A nanobody against phosphoglycolate phosphatase

This site posed a problem of mixed chemistry: a binder had to cover aromatic and aliphatic side chains while also accommodating exposed backbone and charged groups nearby. The target was phosphoglycolate phosphatase from Rhodobacterales, possibly just one domain of it, and the binder was a nanobody. All structures and effects came from comparing computed models, not from measurement.

Target sequence: MPVDAFLFDKDGTLFDFSETWNTWAADMLAQLSQGDAARAEAMAEAISFDLDQQSFRADSMVIAGTNGEVAAVLAPFVTQMKEAELERFLAQSAASAALSEAVPLADFLDGLLARGKVLGVMTNDAEVSAISQLERSGVLDRFAFVAGFDSGHGAKPDADPLLAFCAAAGVAPERTAMVGDSLHDLIAGAAAGMTRIGVLTGMAEHSDLAPHADVVLPHIGHIPDWLDR

Starting nanobody: QVQLQESGGGLVQAGGSLRLSCAASGYSIEYFAMGWYRQAPGKEREFVAAITLDGSTYYADSVKGRFTISRDNAKNTVYLQMNSLKPEDTAVYYCAALDPFPSRRTYWGQGTQVTVSS

The predicted pose of the binder on its target:
Amino acid sequence: MPVDAFLFDKDGTLFDFSETWNTWAADMLAQLSQGDAARAEAMAEAISFDLDQQSFRADSMVIAGTNGEVAAVLAPFVTQMKEAELERFLAQSAASAALSEAVPLADFLDGLLARGKVLGVMTNDAEVSAISQLERSGVLDRFAFVAGFDSGHGAKPDADPLLAFCAAAGVAPERTAMVGDSLHDLIAGAAAGMTRIGVLTGMAEHSDLAPHADVVLPHIGHIPDWLDR
Amino acid sequence: QVQLQESGGGLVQAGGSLRLSCAASGYSIEYFAMGWYRQAPGKEREFVAAITLDGSTYYADSVKGRFTISRDNAKNTVYLQMNSLKPEDTAVYYCAALDPFPSRRTYWGQGTQVTVSS
């Protein structure tokens, strides 16, 4: 089916989830350790961050935890500030974390717009977070639709938020592609009658996505070539 | 664990005003983006307003120019000033705290009813 519109997931699709938070952690640990390599190593171990690989291990409490929990774990190593000051530092740095774009987003999205495609974002994150993150990346105005779990359309894996995009943008679901990095994206896409494009810039593996996708691409940057096939 | 309690709801005539408060306990709101949401009967909960850690504010199109969100970290409280109320503003209003960490946890209040009569 020809595709006139693309609906993107945010985390793991437009932005590389692991690269974003790995970069944040590396920078945060470097700042808090103040050049003490032994302290950096101890802090990294405490949060299951691999300094050699510059990446979180799968079981890191930072990925699933709260600011207060992480601050409590790190506080014994961060003697230059009180725990409340550490909590504030962590919250502020996380809120302002530089998002790692999966591709150079402005160029990619402008390329799709030049092909006459209508673009949207549907995330199970909060709408305000999506708007703030897309604004900081300079690409918010490329999207005709931006919705979170809290936008009044429900959440993936239900089709409802995907069908809300189609209604708002004036596009047919069968001429729309849902692009996502996780099962709930692809299940929602199937339920909405959309083309399902899986990408590998989230936590899921090809084998997880392939049974639920029309195609699995390494990242969204392969979409233009996919369109030309 | 942050706990949120809304107050200030009630019955008001169209064109009137209300000020909602959301008192937090158990943790400081300074670590969260804070938001107001609403749910009318038979509808999904929807975004109304948010204020980020850096003080930036965001509003749903349906309330822009009429509603104002603010926060007082010293009192551990978030406010929603609602002016020029319309019957379609009738809903249960919820306060939320949005964790900036990767888990993106959201903490919800119990809700307060706002009813706008014509």

Residues were numbered sequentially along each chain, without an antibody numbering scheme. In the starting model, the binder's CDR3 loop lay against the target's Phe17, Trp21, Trp24 and the stretch from Ile63 to Val70. CDR1 and CDR2 met the helix carrying Glu87 to Ala95, while framework residues reached the loop around Asp150. Each candidate carried one mutation and was compared with the incumbent, the best design up to that point.

The first candidate changed leucine 98 to phenylalanine in CDR3, where the leucine only grazed the target's Ala126. The modelled interaction got weaker, and no reliable binding pose emerged. With no contacts to inspect, one could only suggest that the broad, rigid ring fitted poorly at the base of the loop.

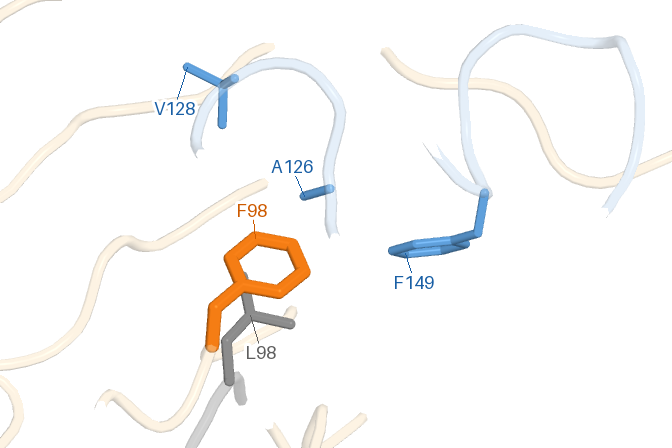
Leucine 98 to phenylalanine near the target's Ala126, Val128 and Phe149, with the old side chain gray, the new one orange and target residues blue, as in every close-up. Dashes in these pictures mark polar contacts in a single prediction; the text follows the consensus of the predictions, so the two can differ.

In CDR1, tyrosine 31 was changed to histidine. The tyrosine had hydrogen-bonded to the target's Glu87 and rested against Glu87, Arg88 and Ala91. This mutation was expected to reduce affinity, and the complex could not be modelled with confidence. A smaller, more polar ring may have been a poorer cover for the alanine and the hydrocarbon stems of the charged residues.

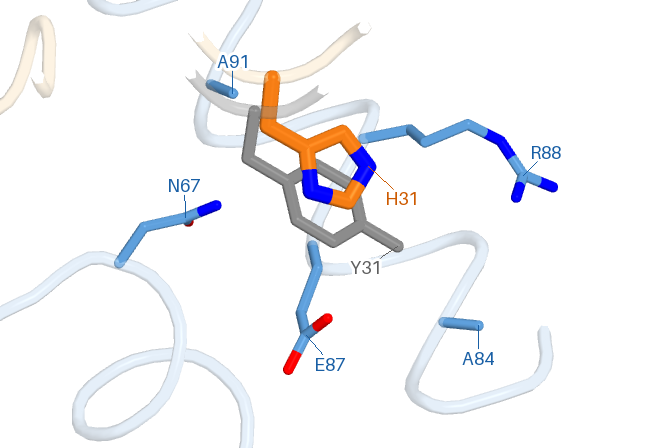
Tyrosine 31 to histidine, with the target's Glu87, Arg88 and Ala91.

Another candidate changed the same tyrosine 31 to phenylalanine, removing the hydroxyl from the ring that lay along the target's Glu87, Arg88 and Ala91. Computed binding went up, and this became the incumbent. Phe31 kept the packing without the hydrogen bond. Elsewhere, the binder's Asp99 gained contact with Thr66 and a hydrogen bond to the Asn67 backbone, and its Phe101 reached Val62, although its Tyr27 lost a bond to the Gly68 backbone. Taken with the histidine result, this suggested that the six-membered ring mattered more than hydrogen bonding at this position.

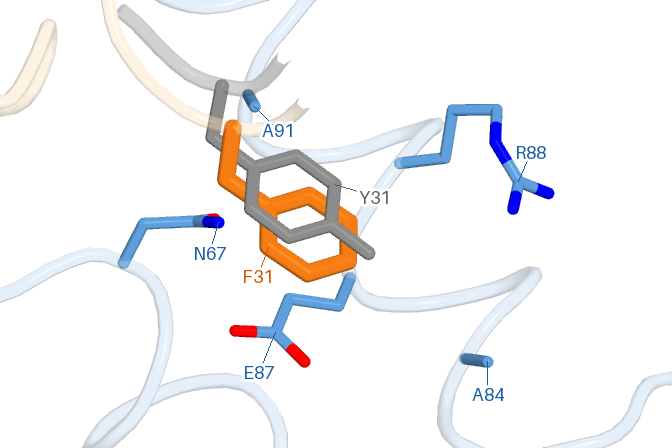
Tyrosine 31 to phenylalanine, with the target's Asn67, Glu87, Arg88 and Ala91.

On the Phe31 background, leucine 53 was changed to proline in CDR2. The leucine had packed against the target's Ala91 and Gln92. The candidate was expected to be a much weaker binder. Pro53 made no consistent contact, and the binder's Tyr27 and Phe31 lost their hold on Glu87, despite new contacts from Phe31 to Gln92 and Leu98 to Ala126. Proline probably lacked the reach to meet the helix and may also have bent the loop.

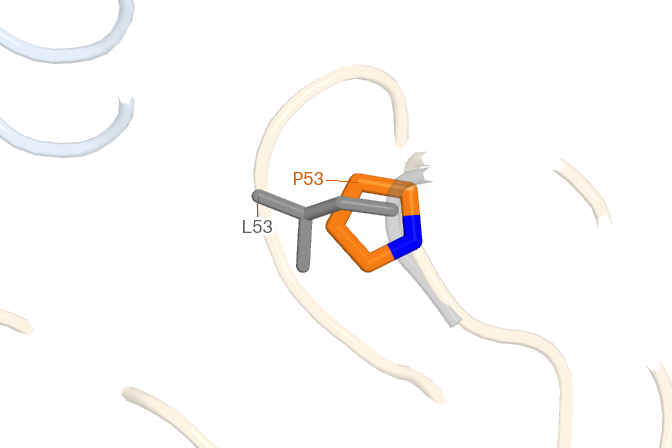
Leucine 53 to proline, with the old binder laid onto the new pose and no target residue near enough to draw.

Proline 102, which sat in CDR3 against the target's Phe17, Trp21 and Ile63, was changed to serine. This was predicted to diminish binding sharply, and it left no trustworthy pose. Serine likely gave up both a nonpolar surface suited to aromatic rings and the backbone restraint that proline supplies.

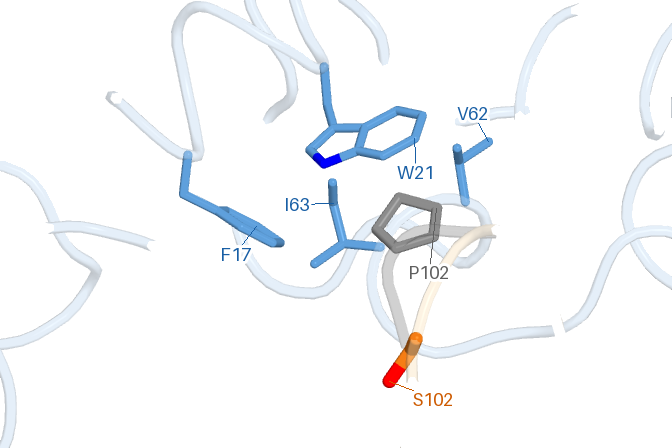
Proline 102 to serine, with the variant laid onto the earlier design's pose beside the target's Phe17, Trp21, Val62 and Ile63.

Changing proline 102 to phenylalanine offered an aromatic ring to the same target residues, Phe17, Trp21 and Ile63. Computed binding went down steeply, again without a dependable pose. Hydrophobicity alone was evidently insufficient, which pointed to proline's compact shape or its effect on the backbone.

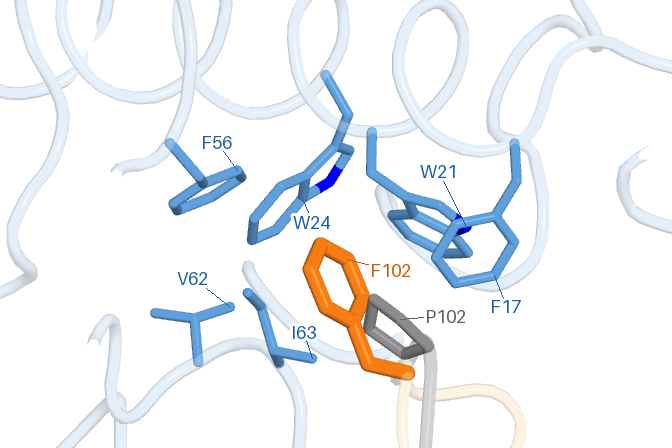
Proline 102 to phenylalanine, among the target's Phe17, Trp21, Trp24, Phe56 and Ile63.

Next, proline 102 was changed to threonine, a small branched residue, at its contact with the target's Phe17, Trp21 and Ile63. The modelled interaction got much weaker, and the binder's placement was uncertain. Threonine was close to proline in size, so matching the volume did not appear to replace the closed, nonpolar ring.

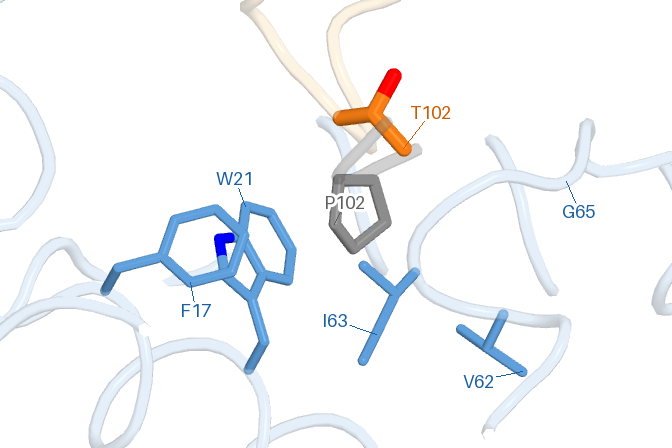
Proline 102 to threonine, with the target's Phe17, Trp21, Val62 and Ile63.

Nearby in CDR3, proline 100 was changed to valine. This proline had lain on a flat patch formed by the target's Ala91, Ala94 and Ala95. The mutation was expected to reduce affinity greatly. Val100 touched only Ala95, and the binder also lost contacts from Asp99 to Thr66, Leu53 to Gln92 and Glu44 to Gly154. Alanines allow a close approach to a helix, and the proline ring probably exploited that while holding the loop in shape.

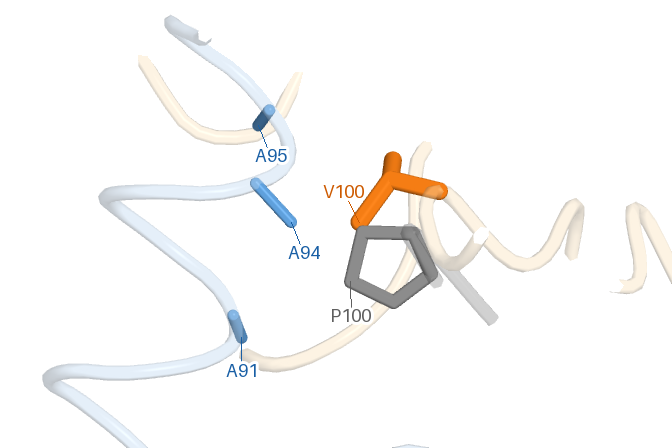
Proline 100 to valine, facing the target's Ala91, Ala94 and Ala95.

Tyrosine 107, at the end of CDR3 and only brushing the target's Thr66, was changed to glycine. The result was expected to be a far weaker binder, for which no convincing pose was found. So light a contact did not explain the loss. The tyrosine may have supported the loop from within the nanobody, and glycine would have removed that support while loosening the backbone.

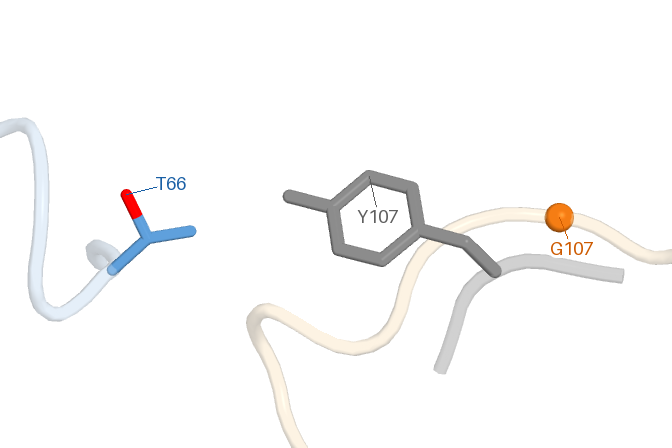
Tyrosine 107 to glycine, with the variant laid onto the earlier design's pose near the target's Thr66.

The next candidate changed arginine 104 to tyrosine. This CDR3 arginine had packed against the target's Asp125 and formed a salt bridge with it. Computed binding went down. Tyr104 lay against Asp11 and Asp125 but could not pair with their charge. The backbone hydrogen bond between the binder's Ser103 and the target's Ile63 also disappeared, as did the contact from the binder's Glu44 to Gly154. This acidic spot seemed better served by a flexible cation than by a neutral ring.

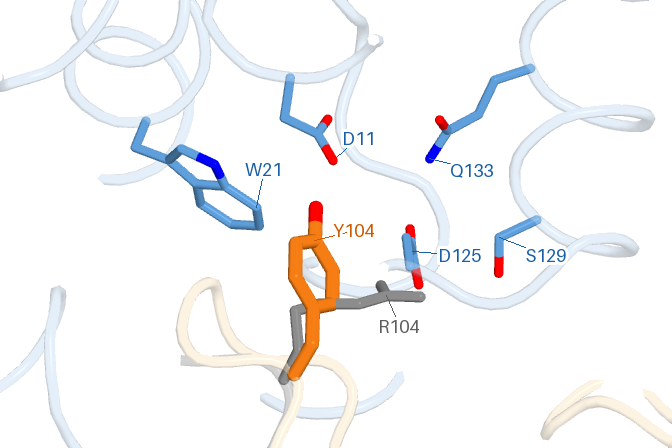
Arginine 104 to tyrosine, with the target's Asp11, Trp21, Asp125 and Gln133.

Back in CDR1, tyrosine 27 was changed to histidine. In the incumbent, the tyrosine both hydrogen-bonded to the target's Glu87 and packed against it. The mutation was predicted to boost binding and was carried forward together with Phe31. His27 preserved the hydrogen bond but not the packing, and the binder's Phe31 no longer touched Ala91. An imidazole is a reasonable partner for a carboxylate, but no contact was gained, so the contacts did not account for the improvement.

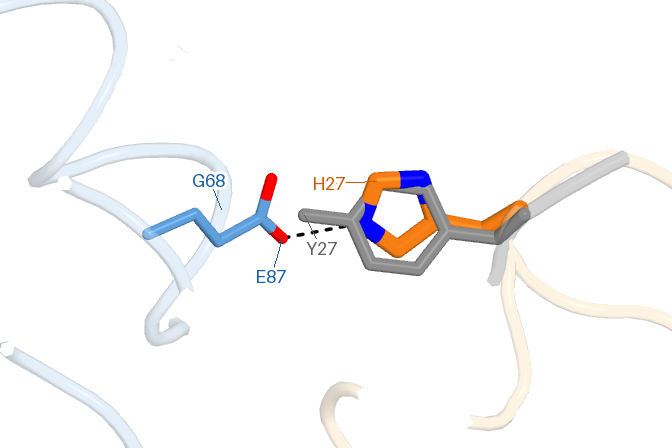
Tyrosine 27 to histidine, with the target's Gly68 and Glu87.

With His27 and Phe31 in place, proline 100 was changed to leucine over the target's Ala91, Ala94 and Ala95, all of which the proline touched. The modelled interaction became much weaker. Like valine, Leu100 retained only Ala95, and the binder's neighbouring Phe101 lost Val62. That both aliphatic replacements behaved alike suggested a need for proline's geometry, which extra hydrocarbon could not provide.

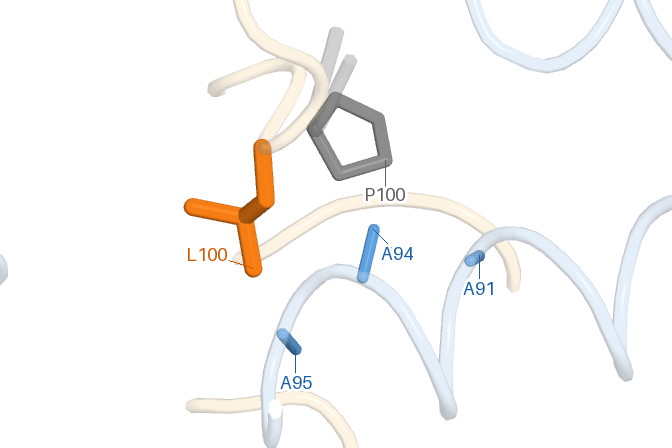
Proline 100 to leucine, facing the target's Ala91, Ala94 and Ala95.

Changing proline 102 to glycine removed the side chain that met the target's Phe17, Trp21 and Ile63. This was expected to reduce affinity severely, and the model did not settle on a credible pose. Glycine can adopt proline's backbone angles but does not enforce them, and it presumably left the aromatic surface uncovered as well.

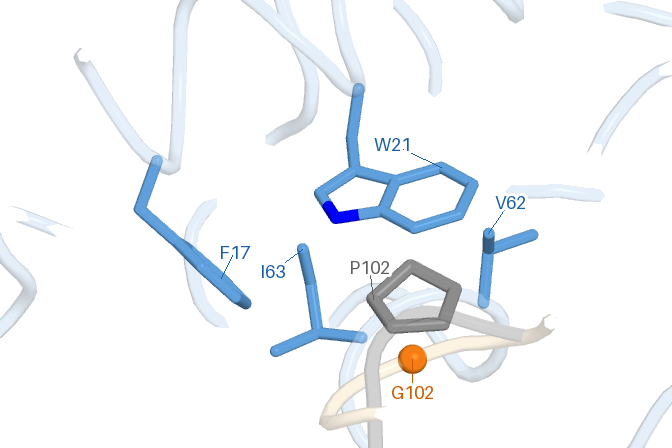
Proline 102 to glycine, with the target's Phe17, Trp21, Val62 and Ile63.

Phenylalanine 31, by then resting on the target's Glu87 and Arg88, was changed to lysine. Computed binding went far down, with no well-defined pose. Although lysine might have paired with Glu87, it would also have brought positive charge near Arg88 and offered no flat face. The whole series at this position was consistent with a preference for a largely nonpolar ring.

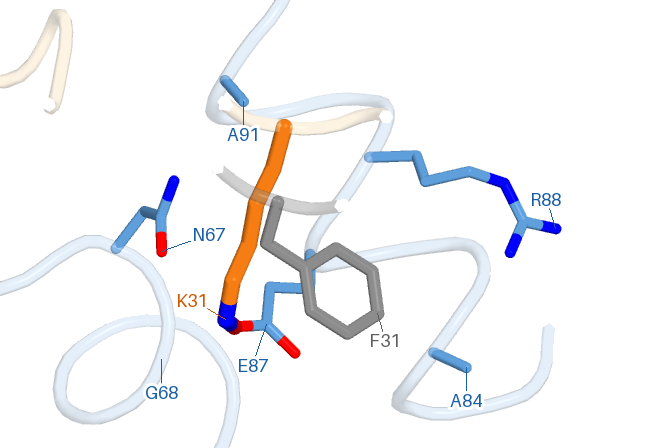
Phenylalanine 31 to lysine, with the target's Ala84, Glu87, Arg88 and Ala91.

Proline 102 was then changed to tryptophan, placing the largest side chain where the proline met the target's Phe17, Trp21 and Ile63. The mutation was predicted to diminish binding greatly. Trp102 kept those contacts and added Ser18, Phe56 and Val62, while the binder's Phe101 lost Val62. Touching more of the target was therefore no guarantee of a better fit. As with the other replacements here, the likely cost was the loss of a compact ring that fixed the turn.

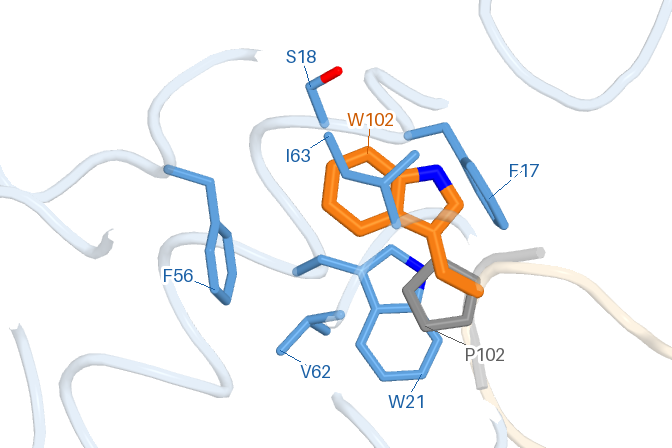
Proline 102 to tryptophan, among the target's Phe17, Ser18, Trp21, Phe56, Val62 and Ile63.

In CDR2, leucine 53 was changed to valine, shortening the side chain that lay on the target's Ala91 and Gln92. The candidate was expected to be a weaker binder. Val53 touched Gln92 and Ala95 but not Ala91. The binder's His27, Tyr58 and Asp99 gained packing on Glu87, Ile131 and Asn67, respectively, while its framework residues Glu44 and Phe47 lost packing on Gly154 and Asp150. Both valine and proline missed Ala91, suggesting that leucine's length helped seat the nanobody.

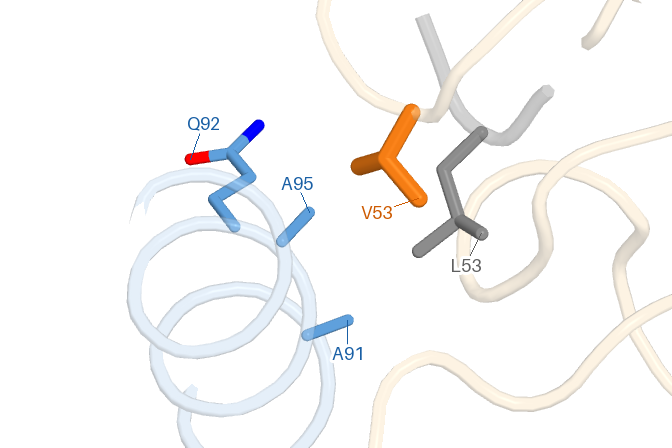
Leucine 53 to valine, with the target's Ala91, Gln92 and Ala95.

Phenylalanine 101 was changed to glutamine. Its ring had filled a pocket lined by the target's Trp24, Val62, Thr66, Asn67, Val70, Leu90 and Ala94. The modelled interaction got far weaker. Gln101 hydrogen-bonded to Asn67 and packed only on that residue and Trp24, and the binder's Pro102 lost Ile63. The new hydrogen bond apparently could not repay the loss of burial in a mostly nonpolar cavity.

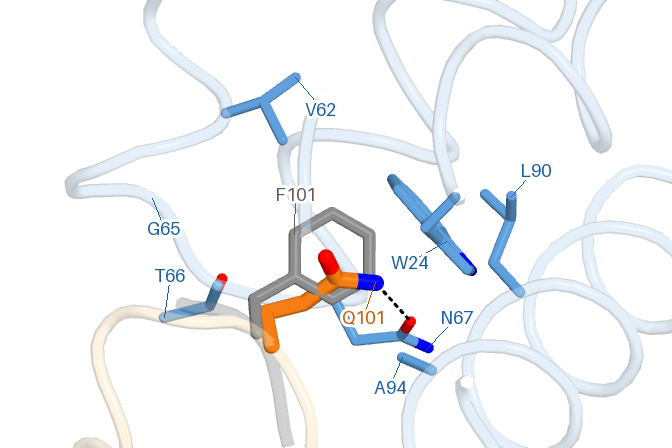
Phenylalanine 101 to glutamine, with the target's Trp24, Val62, Thr66, Asn67, Leu90 and Ala94.

The best design overall combined tyrosine 31 to phenylalanine with tyrosine 27 to histidine. It was expected to be a much stronger binder than the starting nanobody, although confidence in its modelled interface was only moderate.

Final nanobody: QVQLQESGGGLVQAGGSLRLSCAASGHSIEFFAMGWYRQAPGKEREFVAAITLDGSTYYADSVKGRFTISRDNAKNTVYLQMNSLKPEDTAVYYCAALDPFPSRRTYWGQGTQVTVSS

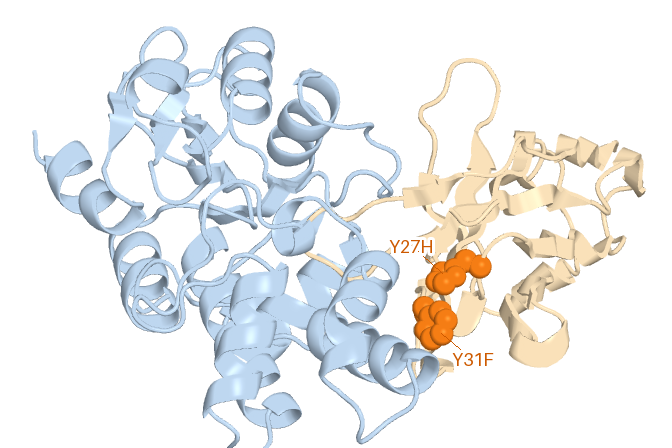
The whole final complex, with the target pale blue, the binder pale orange and the side chains that differ from the start as orange spheres.

Above all, the predictions favored a rigid, nonpolar CDR3 tip: Pro100 on the target's alanine patch, Phe101 in the pocket by Trp24 and Leu90, and Pro102 against Phe17 and Trp21. They preferred Arg104 opposite Asp125, and Leu98 and Tyr107 left intact despite their slight contact. Along the target's Glu87 to Gln92, they favored the binder's His27 as a hydrogen-bond partner, Phe31 as a nonpolar ring and Leu53 for its reach. The binder's Glu30 salt bridge to Arg88 and its framework contacts around Phe149 and Asp150 were also present in the final model but were never tested by mutation. The changes to avoid, by these predictions, were replacing either CDR3 proline, making position 101 polar, removing the charge at 104, shortening 53, and putting histidine or lysine at 31.